Edits to a nanobody against the UPF0102 protein EYC68_19600

The nanobody covered one face of a helix, the loop and strand that follow it, and the nearby C-terminal tail of its target, the UPF0102 protein EYC68_19600 from a Chloroflexota bacterium. All structures and outcomes described here were predicted by computation, and none was measured in the laboratory.

Target sequence: MATNTHARKNFGDSAERLAALHLEQNGYQILARNVRTRYGEIDLVAQDADGLAFVEVKARRTRNHGAPEEALTPRKQLKLVQLGDTFIAEHELFHDKAWRIDVVAIELDKTGKLIRVEIIKNAVQM

Starting nanobody sequence: QVQLVESGGGLVQAEGSLRLSCLVSGDIGRFYTMGWYRQAPGKQREFVARILVFGKIVYADSVRGRFTISKDNSKKTLYLQMGSLQPEDTAVYYCRLFQGKGYWGQGTQVTVSS

The two are predicted to dock like this:
Amino acid sequence: MATNTHARKNFGDSAERLAALHLEQNGYQILARNVRTRYGEIDLVAQDADGLAFVEVKARRTRNHGAPEEALTPRKQLKLVQLGDTFIAEHELFHDKAWRIDVVAIELDKTGKLIRVEIIKNAVQM
Amino acid sequence: QVQLVESGGGLVQAEGSLRLSCLVSGDIGRFYTMGWYRQAPGKQREFVARILVFGKIVYADSVRGRFTISKDNSKKTLYLQMGSLQPEDTAVYYCRLFQGKGYWGQGTQVTVSS
């Protein structure tokens, strides 16, 4: 069962800020954050030397183990593709851009201290 | 591996029409988006048209109303129907698959005589 809403929101907001910082340290430029569409929200829109990326931030809290990062479900993959497609359609500057979906996986301990950050490029095979 | 092969180019008189085809081969995913670019002599390659993953279409202003992009998923083929052609449409036309960095075809020449 999830904790109270404020704790979950603070965890997610912290994870997204950490993801953005890590991406910048790894050659990405963050173009937008928490982009709303009528089909949902894109956590981060970024670009690097390889092009435009729509970034899903996956965060979890662990006590003893770093379990392997789990793959996105087929439903989540479809949703992320729909969000990216919508972004391209609605933003003229980007309508000719190739794009991909990346994942930033973040693992925090009980106190919110960063244990691991990983960038998974091309996390959805389109 | 993915390969894109354009065909249908040629020489046509102004105000004429041509239909370009782009055959996709290899293992592509179910969620793909494709489009057309062109490059005239001495100019940079420019965007022409794109079909997004879920079917919405985007055109460059210069071809809107004259060109029609479409696809046939059963034949893995992308089309560009070009009408009201003008000498300024003369270019090598390239098919592109918009995944990752993108994949390009070899191009097909379209020449519009005045």

Residues are numbered sequentially along each chain, not by an antibody scheme. Each design carried one edit to the nanobody and was compared with the working design, the best obtained up to that point.

The first edit, V53K in CDR2, was predicted to destabilize the complex. V53 had rested against target helix residues V81 and D85, with a backbone hydrogen bond to D85. With lysine, no binding arrangement could be assigned reliably. Although a positive charge might seem to suit D85, the site probably favored a compact nonpolar group over a long, charged one.

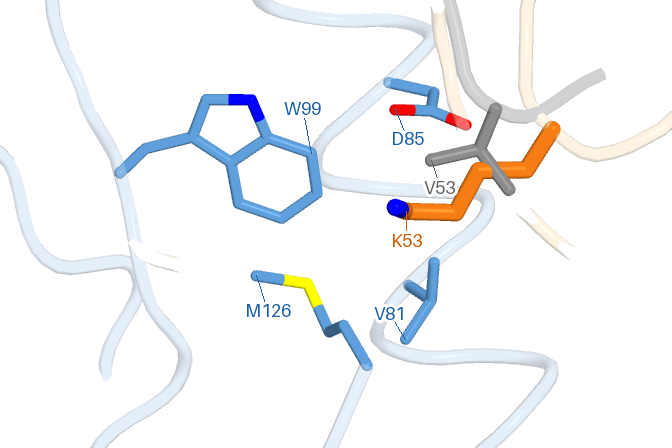
V53K near target V81, D85, W99 and M126, with the old side chain in gray, the new one in orange and target residues in blue. Throughout, dashed lines are the polar contacts of just the one model drawn; the text counts only contacts that most of the models share.

F31L, in CDR1, came out behind in the prediction. The phenylalanine had lain against target L78 and M126, linking the helix to the tail. The placement of the leucine design was uncertain, so its contacts could not be read.

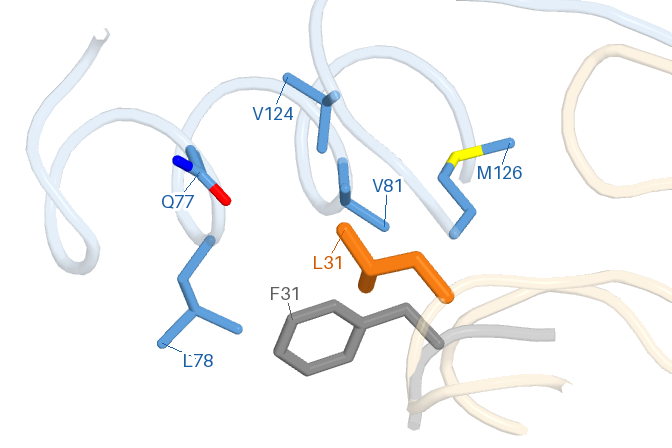
F31L laid onto the earlier design's pose, near target L78, V81, V124 and M126.

The F31I design also fell behind in the prediction, again without a dependable position on the target. Leucine and isoleucine are both hydrophobic, which suggested that spanning L78 and M126 called for the reach or flat face of the aromatic ring. F31 was retained.

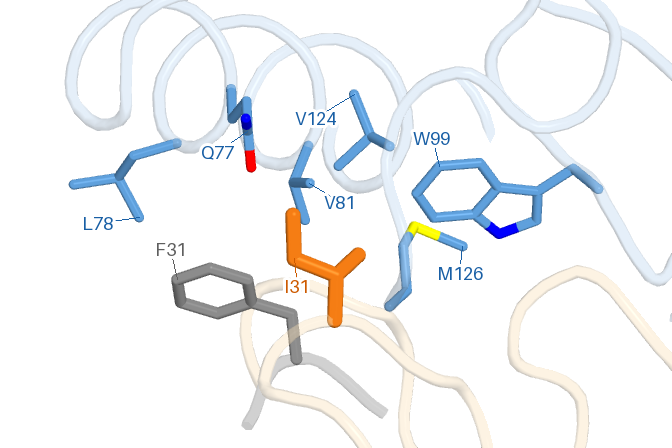
F31I laid onto the earlier design's pose, near target L78, V81, V124 and M126.

V58I, in CDR2, was predicted to stabilize the complex. Valine had made no persistent contact with the target, whereas isoleucine, one carbon larger, reached H95 in the target loop. The extra carbon plausibly closed a small gap beside the histidine ring. This became the working design.

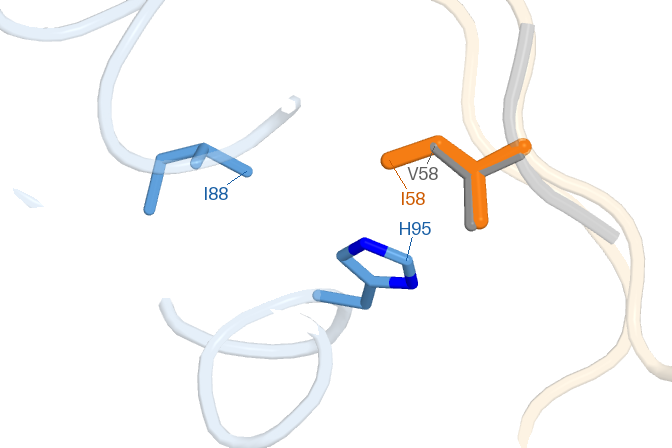
V58I with target I88 and H95.

G102S, in CDR3, came out behind in the prediction and was set aside. Glycine had only grazed target A98, and serine formed no lasting contact. Nanobody F31 gained contact with target V124, and Y37 with D96. However, nanobody F98 lost its contact with D96 and its backbone hydrogen bond to target W99, and nanobody K101 left target D50. The cost may have come from a shift of CDR3 as a whole.

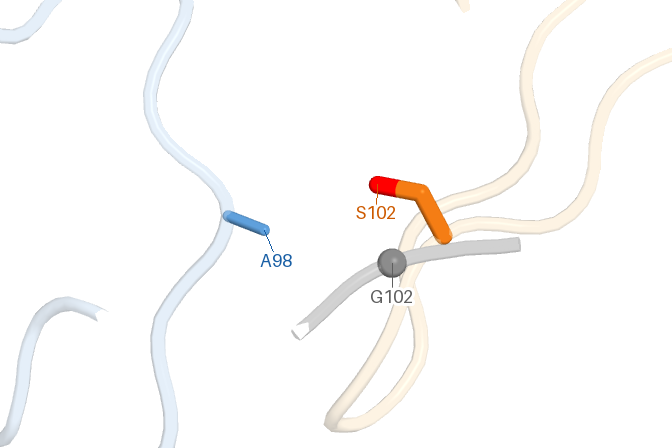
G102S beside target A98.

The CDR1 edit G29M was predicted to destabilize the complex severely. Glycine had just brushed target M126, and the methionine design could not be positioned with any certainty. The contacts therefore offered no explanation for so large an effect.

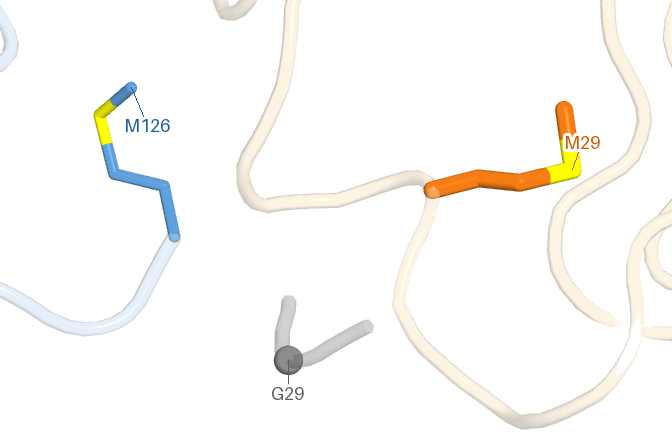
G29M laid onto the earlier design's pose, beside target M126.

With F98I, in CDR3, the design came out behind in the prediction. F98 had lain along target D96, K97 and A98 and shared a backbone hydrogen bond with W99; isoleucine kept only the contact with A98. Nanobody Y37 and R50 lost hydrogen bonds to the backbone of target D96 and K97, respectively, and I58 parted from H95. Nanobody R30 and F31 gained backbone bonds to target M126, but these apparently did not make up for the reduced contact with the loop.

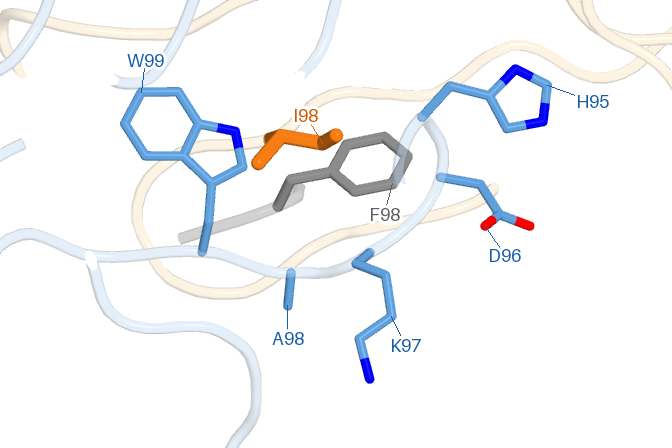
F98I with target H95, D96, K97, A98 and W99.

F98V was likewise predicted to destabilize the complex. Valine retained only a glancing contact with target W99. Y37, R50 and I58 lost the same loop contacts as before, while nanobody F31 gained contacts with the tail and F47 met target H95. Both branched replacements seemed too small to cover the loop as the ring had, and F98 stayed.

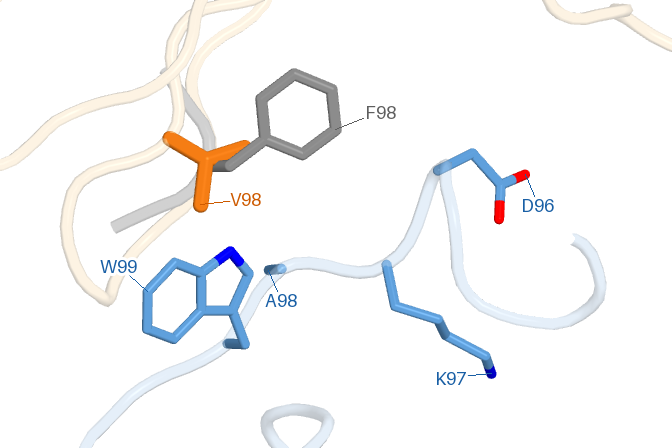
F98V with target D96, K97, A98 and W99.

R50S, in CDR2, left the prediction essentially unchanged and was not adopted. Arginine had donated hydrogen bonds to the backbone of target H95 and K97, whereas serine made no regular contact. Nanobody Y37 exchanged its hydrogen bond to D96 for packing, and the F98 bond to W99 and the K101 contact with D50 disappeared. The arginine's bonds thus appeared dispensable here, perhaps because exposed backbone can bond to water instead.

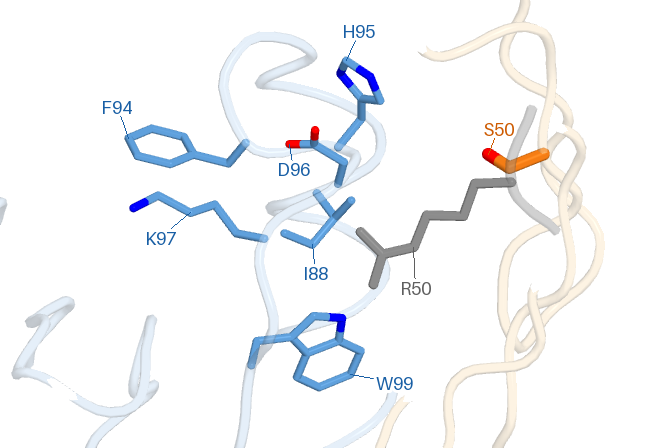
R50S with the target loop from F94 to K97, and with I88 and W99.

G29F came out level in the prediction, and glycine was kept. The new ring lay against target Q125 and M126, where glycine had scarcely made contact, yet this brought no net benefit. Since phenylalanine was tolerated, bulk alone could not account for the earlier methionine result.

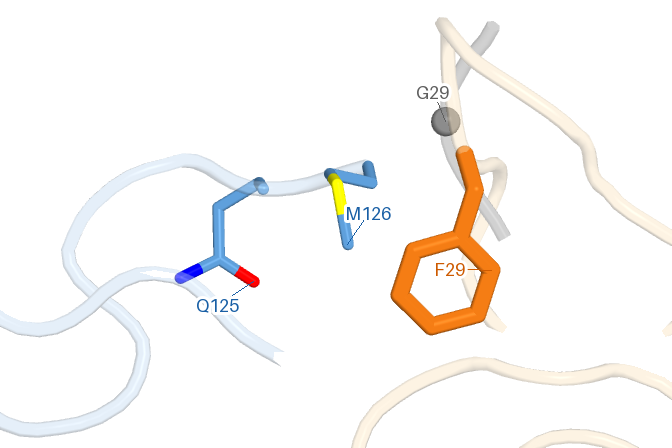
G29F with target Q125 and M126.

T33S, in CDR1, came out ahead in the prediction and joined V58I in the working design. Threonine had touched target W99 only lightly, serine made no sustained contact, and the backbone bond between nanobody F98 and W99 was lost. These contacts did not explain the gain, although removing a methyl group may have eased local crowding.

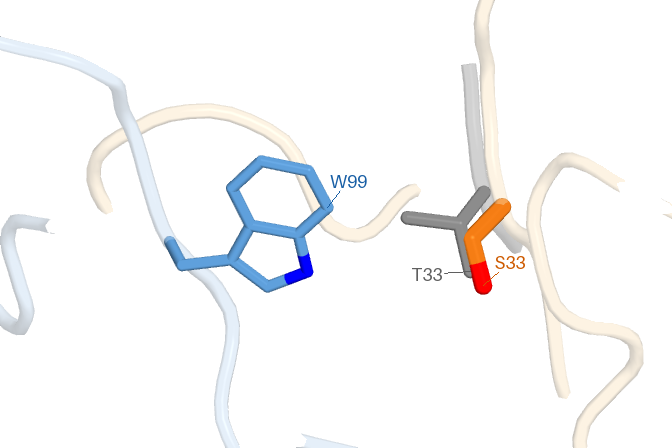
T33S beside target W99.

The CDR2 edit F54L made no appreciable difference to the predicted complex and was not carried forward. F54 had covered target L78, V81, Q82 and D85, with a backbone hydrogen bond to D85, and leucine preserved all of this except the contact with L78. Elsewhere, nanobody F31 gained target V124, Y37 and F47 lost interactions with D96, and nanobody K56 approached the like charge of target R38. A sizeable aliphatic side chain seemed sufficient on this part of the helix.

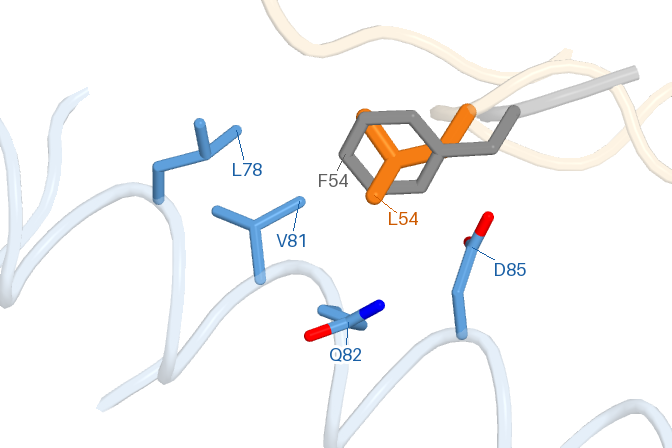
F54L with target L78, V81, Q82 and D85.

G102S, now made alongside T33S, was predicted to stabilize the complex and entered the working design. Serine skimmed target A98 much as glycine had, and nanobody F98 again lost contact with D96, so no new contact accounted for the gain. Only T33S distinguished this design from the earlier G102S design. Possibly the serine was easier to accommodate once the F98 bond to W99 had already been given up.

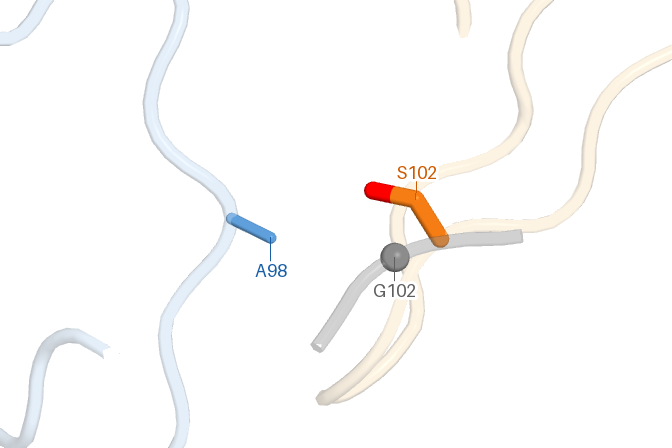
G102S in the design containing T33S, beside target A98.

R50I came out far behind in the prediction. Isoleucine gave up the hydrogen bonds to target H95 and K97 and only just reached H95. Nanobody F47 lost contact with target D96, L52 with I88, and F98 with K97, while nanobody R96 engaged H95 and D96 and F98 met W99. Because serine had been tolerated, albeit in an earlier working design, the missing bonds were unlikely to be the whole cause. A branched hydrophobic group may have fitted poorly against the polar backbone and disturbed its neighbors.

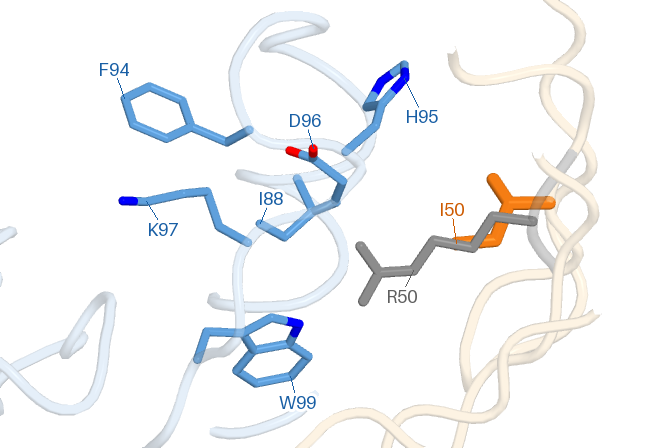
R50I with the target loop from F94 to K97, and with I88 and W99.

L52F, in CDR2, was predicted to destabilize the complex strongly. Phenylalanine touched the same target residues as leucine: D85, I88 and A89. Target D96 lost nanobody F47 but gained a hydrogen bond from Y37 and a salt bridge with R96. Nothing in these contacts clearly explained the decline, though the rigid ring may have been too large for the space against the helix.

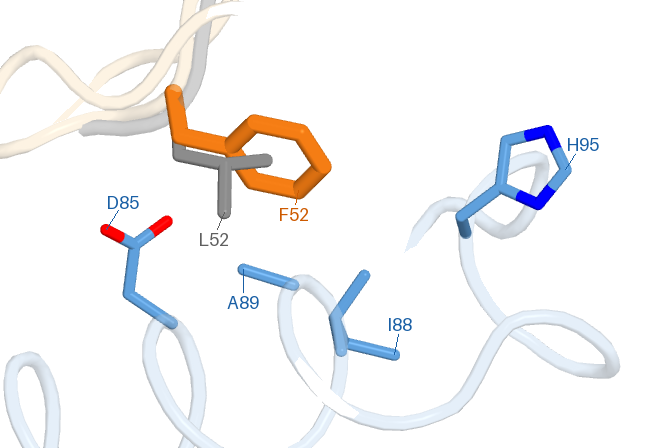
L52F with target D85, I88, A89 and H95.

For F54G, the prediction placed the design well behind the working design. Contacts with target L78, V81 and D85 vanished, as did the backbone bond to D85, leaving a faint touch on Q82. Together with the leucine result, this suggested that position 54 needed hydrophobic bulk, though not necessarily a ring. Glycine may also have made the CDR2 turn more flexible.

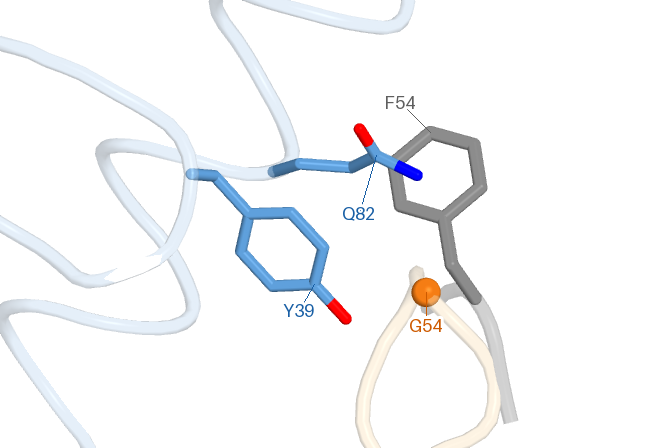
F54G near target Y39 and Q82, with the old binder laid onto the new pose.

The best design overall carried T33S, V58I and G102S. It came out far ahead of the starting nanobody in the prediction, and its interface was modelled with confidence.

Final nanobody sequence: QVQLVESGGGLVQAEGSLRLSCLVSGDIGRFYSMGWYRQAPGKQREFVARILVFGKIIYADSVRGRFTISKDNSKKTLYLQMGSLQPEDTAVYYCRLFQGKSYWGQGTQVTVSS

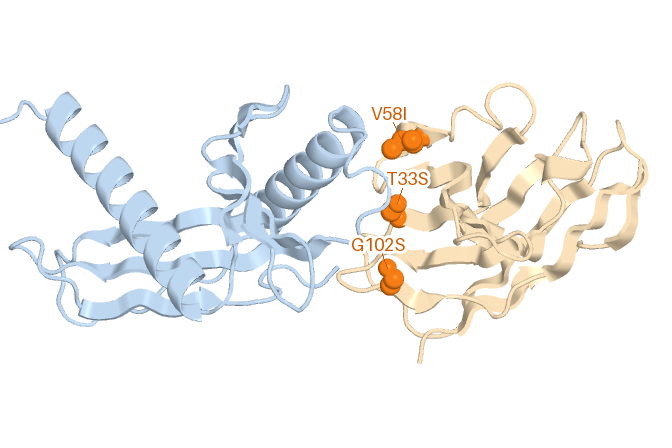
The final complex, with the target in pale blue, the nanobody in pale orange and side chains that differ from the start as orange spheres.

On the target helix, the predictions favored closely fitted hydrophobic side chains: leucine at nanobody position 52 against D85, I88 and A89, valine at 53 against V81 and D85, and phenylalanine or leucine at 54, with the backbone of 53 and 54 hydrogen bonded to D85. They favored phenylalanine at 31, joining target L78 and V81 to V124 and M126. Along the target loop, they preferred phenylalanine at 98 over K97 and A98, isoleucine at 58 against H95, and a polar residue at 50, either arginine or serine. Nanobody Y37, F47 and R96 surrounded target D96, while Q99 and G100 hydrogen bonded to target M126 and W99, but these positions were not varied.

At the margins, serine was favored at 33, and at 102 only together with S33. The predictions argued against smaller aliphatic residues at 31 or 98, lysine at 53, and especially methionine at 29, isoleucine at 50, phenylalanine at 52 and glycine at 54. Additional contacts alone did not reliably improve the predicted complex.